The target was a Mut7-C RNAse domain-containing protein from Nitrososphaerota. Its binding site combined helices, loops and a short stretch of strand, with hydrophobic and glycine-rich patches set among lysines and arginines.

Target sequence: MALKAPSFLADAMLGSVARKLRIFGFDTLYIAHAHDDEILKMGIEQGRVILTADKELFKRVVKAGARGVLVSGASDLEDLVHILSKNGITSVDLDGIGSRCSVCNGLLEEKKPEQVKNGLPDKVAKMHREFYQCTVCNKVYWEGGHLRRIRALAKSVDSKLLLLGRTSATT

The starting design, a 78-residue minibinder: GKLSEEERPAFAEVVDERGRPIVFVDFYEKYRDGRLVERNVYVYSFALGNWVPLEEARRRFRELGLDRVLEAVERLVQ

Computed backbone of the complex, before any changes:
Amino acid sequence: MALKAPSFLADAMLGSVARKLRIFGFDTLYIAHAHDDEILKMGIEQGRVILTADKELFKRVVKAGARGVLVSGASDLEDLVHILSKNGITSVDLDGIGSRCSVCNGLLEEKKPEQVKNGLPDKVAKMHREFYQCTVCNKVYWEGGHLRRIRALAKSVDSKLLLLGRTSATT
Amino acid sequence: GKLSEEERPAFAEVVDERGRPIVFVDFYEKYRDGRLVERNVYVYSFALGNWVPLEEARRRFRELGLDRVLEAVERLVQ
């Protein structure tokens, strides 16, 4: 049996990281207005790793015996590497890029151009054949600037995770 | 020669005061021999409901009274 991928709960300061984790394929909740108590309760109840740049919240996470990662909040690349490595992730599944919606965490479904062409710019519909649409919020995705940049970031994260695994490998 | 072509994808977001994305901007640029020969900018928001070209986004944001959102988008596309 394969281990389940971790799921996350990001605090208010980590919206950018949360959106990237979602596009990487990780189930990630983001709560812009939750009090620390609410974040802690939800993380424990749902079995989510709590992501925060707030040292005081992190101390509470540790004291409660919950799962958490303290990050800088200043560099998405470094924060993503730290989050994933702390959770035993040694590589990013590049085939899983684009499986979750960056806006709402919903699953994306592959669509043909004719299924989403209404409301798409003509050039986008003509230049691309692969589209994805969120099953919850209906946002449309394609391999444009957004997904291409996220894929490049994922490759950078994957490379850094590989290097960390080699430098920390046991005999 | 005349044969060097390069595409440069880019992406930016407008976020509200709480860090939530409210607008997405997807850029497509094409260069030929180091010169910009094509630039397309596409804008998405739930207020617009779909991806639209920048000029349509400008018109629709003005019509919707979303001038602050439009100003933020204009800064991103400069």

The binder met this site with three strands and nearby loops. Every structure and binding change described here was computed, with nothing measured at the bench. Each mutant was made from, and compared with, the best design so far, called the template.

The first mutant carried P9F, in the binder's first strand, where the proline rested against target R148. This variant was predicted to engage the target far less strongly than the template did. It could not be placed reliably on the target, so its contacts were unknown. Phenylalanine is bulkier than proline and leaves the backbone freer, and either difference may have mattered in this background.

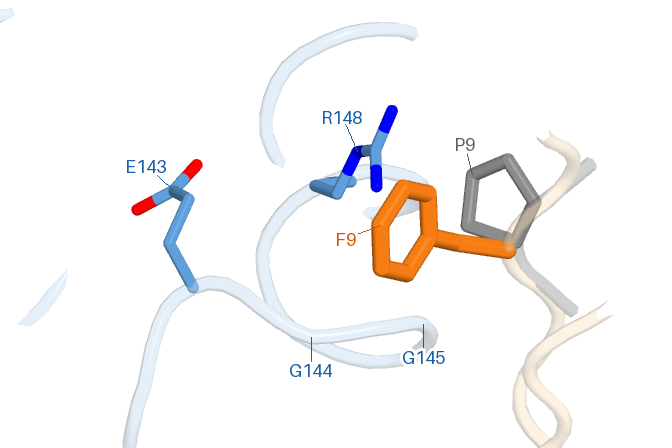
P9F laid onto the template's pose near target G144, G145 and R148, with the old side chain gray, the new one orange and target residues blue. The close-ups each come from a single predicted structure, whose polar contacts are dashed; the description keeps to bonds found in a majority of the models.

W51F changed a binder loop tryptophan that lay against target L120, P121 and W142 and hydrogen-bonded to the backbone of V140. The substitution pushed predicted binding sharply downward, and no dependable bound arrangement emerged. Phenylalanine has a smaller ring system and lacks tryptophan's NH donor, so it probably gave up both buried surface and a polar anchor.

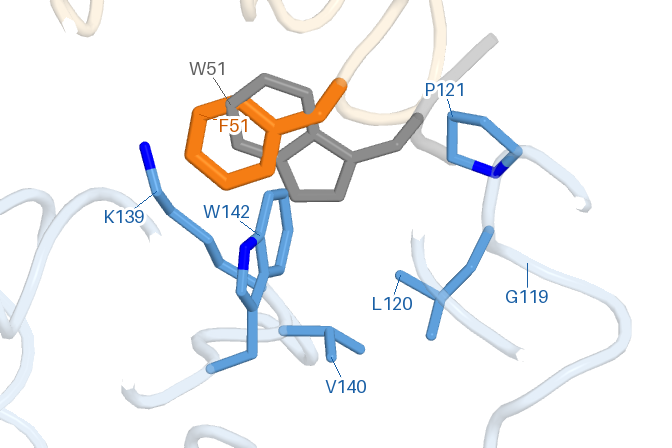
W51F beside target L120, P121, V140 and W142.

Y42M/W51Y put tyrosine at that same loop position and replaced binder Y42, which touched target P121 and V124 from the third strand. With both substitutions, the binder was expected to bind far worse. Its placement was again uncertain. Reshaping two aromatic residues around target P121 may have loosened that patch, though their separate effects could not be told apart.

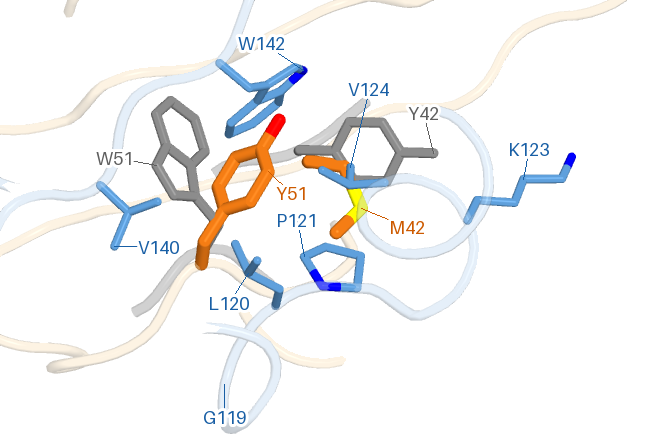
Y42M/W51Y laid onto the template's pose near target P121, V124, V140 and W142.

F11Y added a hydroxyl to a ring in the binder's first strand. The phenylalanine had contacted target H146, with a backbone hydrogen bond to R149. The substitution greatly strengthened predicted binding, and this mutant became the template. Y11 nestled against target G145, H146, R149 and I150, while binder P9 gained contact with R149. The slightly longer side chain seemed to fit this target helix more fully, although no hydrogen bond from the hydroxyl was evident.

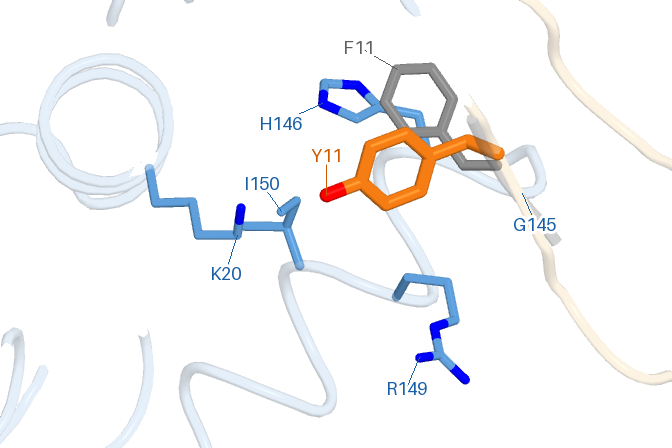
F11Y beside target G145, H146, R149 and I150.

N50R replaced a binder loop asparagine that leaned on target G119. In the prediction, this variant engaged the target more strongly than the template did, so it was carried forward along with F11Y. R50 kept the G119 contact and hydrogen-bonded to the backbone of target N118 and L120. Arginine's reach and multiple donors suit exposed backbone carbonyls, which probably explained the gain.

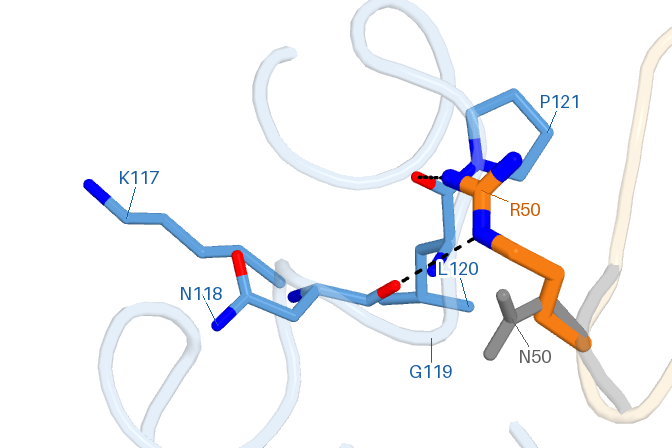
N50R near target N118, G119 and L120.

Y11Q exchanged the binder tyrosine lying along target G145, H146, R149 and I150 for glutamine. This drove computed binding steeply downward and left no trustworthy picture of the complex. Glutamine is polar but has no ring. Taken with the phenylalanine comparison, the result suggested that the position needed an aromatic surface, and that polarity alone was not enough.

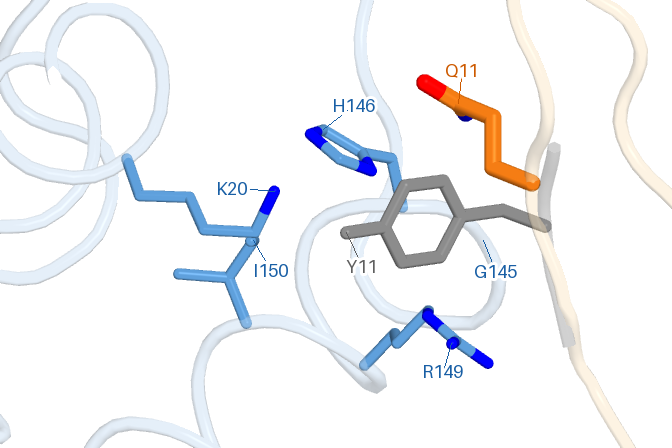
Y11Q beside target G145, H146, R149 and I150.

Y28V altered the binder's second strand, where tyrosine touched target M127. With valine there, the binder was expected to bind far worse. V28 contacted target W142 instead, as binder Y42 now did too. The salt bridge from binder E7 to target R148 disappeared, along with the contacts of binder P9 with G145 and Y11 with I150. Valine was probably too short to reach M127, and the resulting adjustment seemed to spread to the first strand.

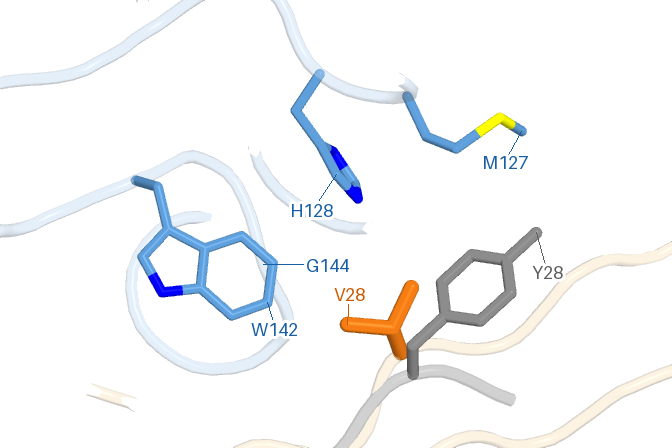
Y28V near target M127, H128 and W142.

V15R replaced a valine in the binder's first strand that only grazed target R19. The substitution weakened modelled binding. The new arginine brought its positive charge close to R19, making repulsion a likely cause. Binder Y11 also lost its packing against target G145, R149 and I150, though it gained a backbone hydrogen bond to R149.

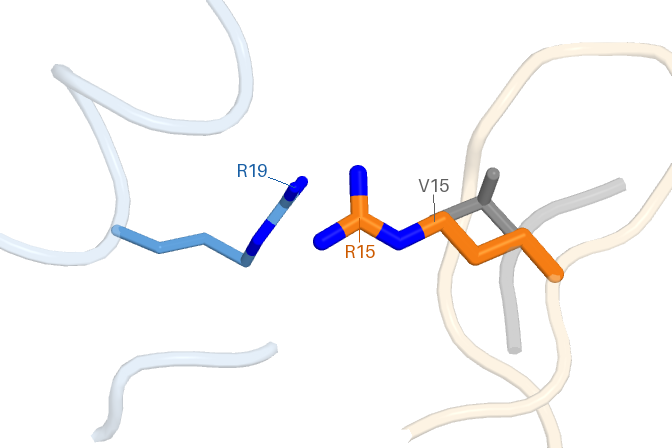
V15R next to target R19.

W51F was then tried on the template carrying F11Y/N50R. Here the tryptophan touched target L120, P121 and W142, hydrogen-bonded to the V140 backbone, and shared a backbone-to-backbone hydrogen bond with G119. The variant was predicted to engage the target less strongly than the template did. F51 retained G119, P121 and W142 and picked up K139, but lost L120 and V140, while binder Y11 let go of target I150. A plain phenyl ring apparently did only part of tryptophan's job.

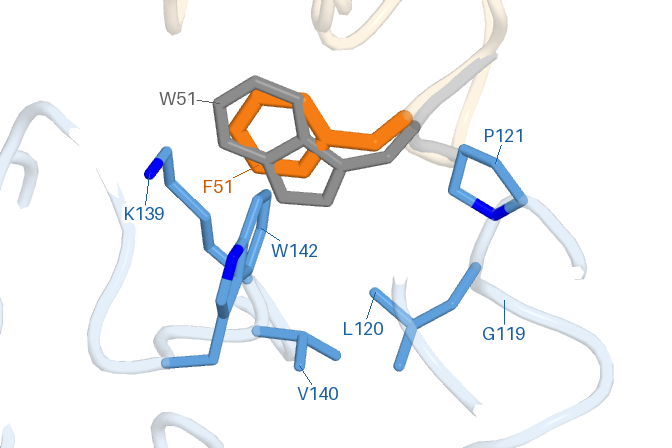
W51F among target G119, P121, K139, V140 and W142.

P21E/W51Y changed that same tryptophan together with a binder loop proline that rested on target R19. The pair pushed predicted binding far downward. E21 found no stable partner, while Y51 hydrogen-bonded to target K139 but lost L120 and V140. The whole binder shifted, making new contacts with target Y30, W142 and H146 as its P9 left R148 and its Y11 left G145 and R149. Either substitution could have set off the move.

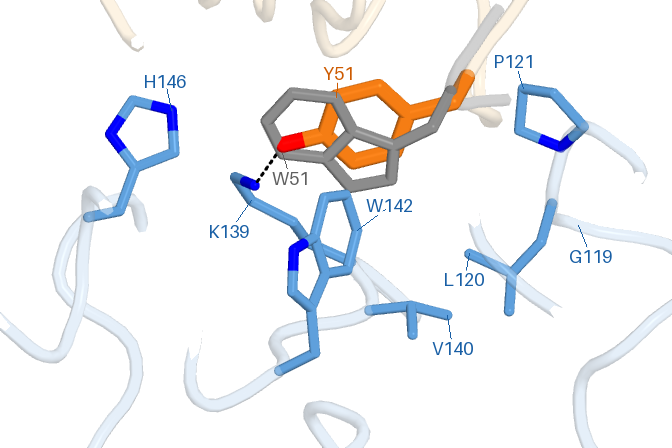
W51Y near target P121, K139, V140 and W142.

A10N enlarged an alanine in the binder's first strand that lightly brushed target G145, H146 and R149. With this substitution, the binder was expected to bind about equally well, and the template stayed unchanged. N10 formed a hydrogen bond to R149, but neighboring Y11 lost contact with target G145. The two effects may have cancelled, and an exposed hydrogen bond often adds little because water competes for it.

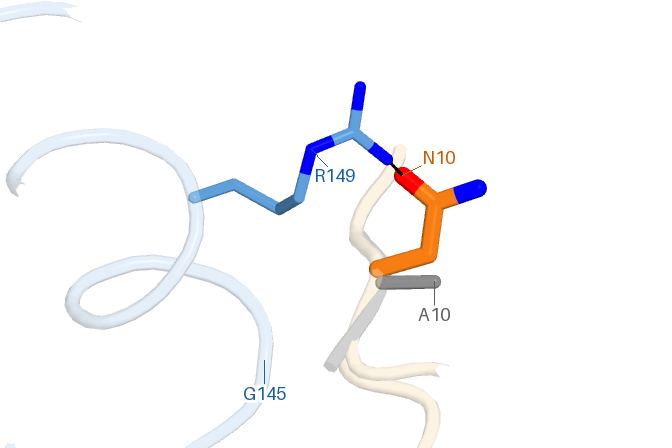
A10N beside target G145 and R149.

D26A trimmed an aspartate in the binder's second strand that sat against target W142, G144 and G145 and hydrogen-bonded to the backbone of G145 and H146. The substitution severely weakened predicted binding, leaving the binder without a reliable placement. Target G145 and H146 lay at the start of a helix, where free backbone NH groups typically welcome a carboxylate. The aspartate probably capped that helix, which alanine cannot do.

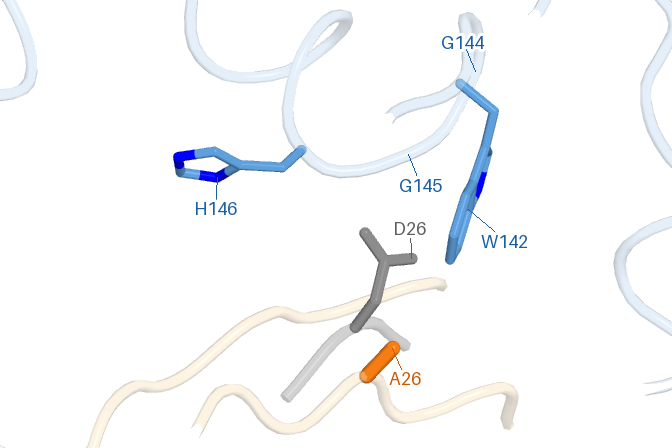
D26A near target W142, G144, G145 and H146.

P9F/N40D changed the binder's first and third strands. P9 had touched target G145 and R148, with a backbone hydrogen bond to R149, while N40 lay against target K123. This variant was predicted to engage the target more strongly than the template did, and it took over as the template. F9 contacted G144 and R148, and D40 added a salt bridge to K123. The gain came despite the loss of the salt bridges from binder E7 to target R148 and binder E13 to target R19, and of Y11's contact with I150.

Charge pairing with K123 was a plausible contributor, since P9F alone had fared badly in the starting design. However, F11Y and N50R had arrived in between, and N40D was never tested alone, so neither substitution could take the credit.

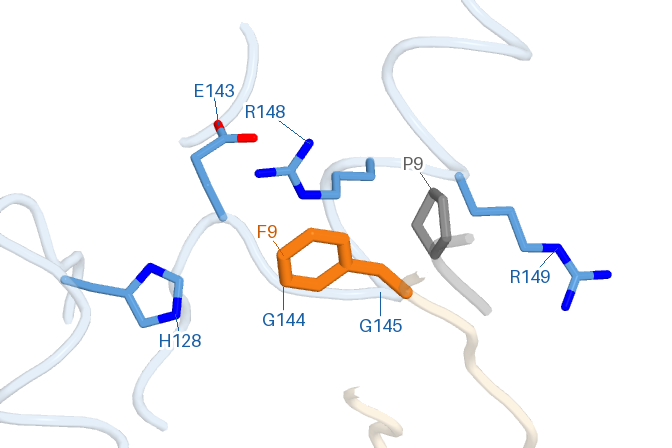
P9F near target G144, G145, R148 and R149.

Y44W enlarged a ring in the binder's third strand that lay against target K139. This pushed computed binding downward. W44 still touched K139, but binder R50 lost its hydrogen bond to the backbone of target N118. The larger ring gained no new partner and may have disturbed the binder's nearby loop.

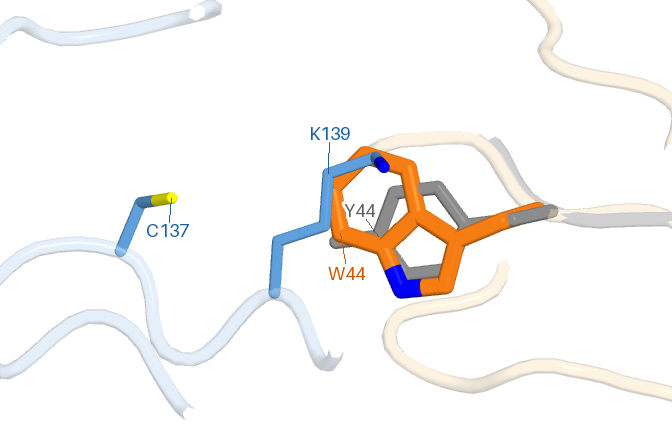
Y44W beside target C137 and K139.

W51F was also made in the template that now included P9F/N40D, where the tryptophan still contacted target G119, L120, P121, V140 and W142. With phenylalanine there, the binder was expected to bind far worse, and its position on the target was unresolved. The size of the penalty varied with the background but its direction held, consistent with a need for tryptophan's broad ring and NH donor.

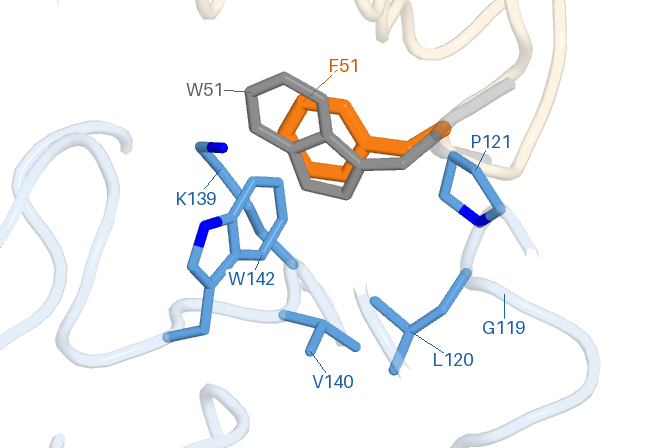
W51F with target L120, P121, V140 and W142.

R18D reversed the charge of a binder loop residue that both touched and hydrogen-bonded to target H33. The substitution left predicted binding essentially as it was, and it was not kept. D18 also hydrogen-bonded to H33. Histidine can either donate or accept a hydrogen bond, which may be why both charges were tolerated.

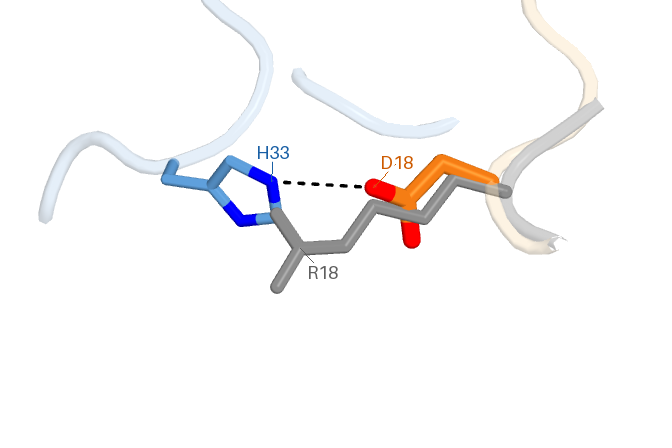
R18D next to target H33.

R18H/Y42I replaced that same arginine at target H33, along with the binder tyrosine covering target P121 and V124. The variant was predicted to engage the target far less strongly than the template did. H18 touched H33 without a hydrogen bond. I42 kept P121 and V124 and added W142, but binder W51 lost contact with P121. The branched isoleucine may have upset the packing around that proline, although the missing hydrogen bond could also have contributed.

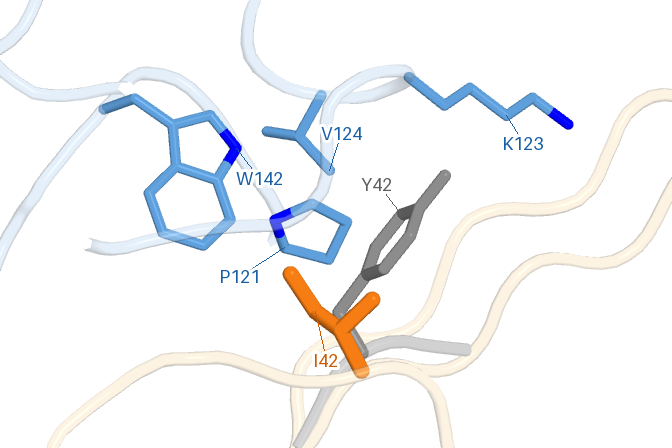
Y42I near target P121, V124 and W142.

The best design overall carried P9F/F11Y/N40D/N50R. Its predicted binding was far better than that of the starting design, and its interface was modelled with confidence.

Its sequence: GKLSEEERFAYAEVVDERGRPIVFVDFYEKYRDGRLVERDVYVYSFALGRWVPLEEARRRFRELGLDRVLEAVERLVQ

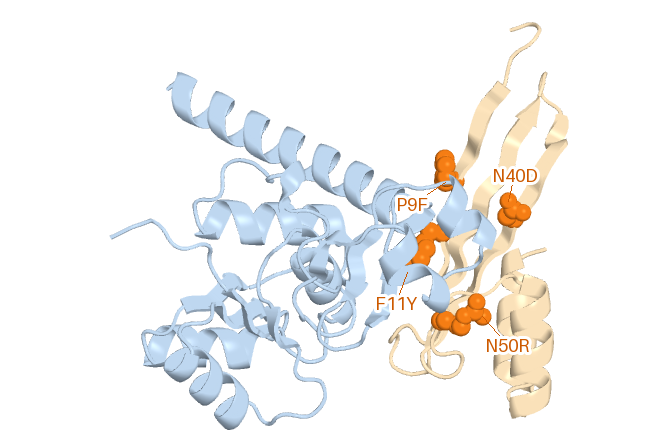
The whole final complex, with the target pale blue, the binder pale orange and the side chains that differ from the start shown as orange spheres.

Against this target, the predictions favored a binder with tryptophan at 51 to cover target L120, P121 and W142 and bond to the V140 backbone, aspartate at 26 to meet the helix beginning at target G145, and tyrosine at 11 to lie along that helix. They also favored tyrosine at binder position 28 to reach target M127, and arginine at 50 to reach the target backbone around N118. Phenylalanine at 9 and an aspartate at 40 facing target K123 were supported only as a pair. Tyrosine at binder position 42 looked worth keeping, though it was only changed in double mutants, while positions 10 and 18 each tolerated a hydrogen-bonding alternative.

The changes to avoid in the binder, by these predictions, were smaller rings at 51, loss of the ring at 11 or 28, removal of the carboxylate at 26, a bulkier ring at 44, and a positive charge at 15, close to target R19.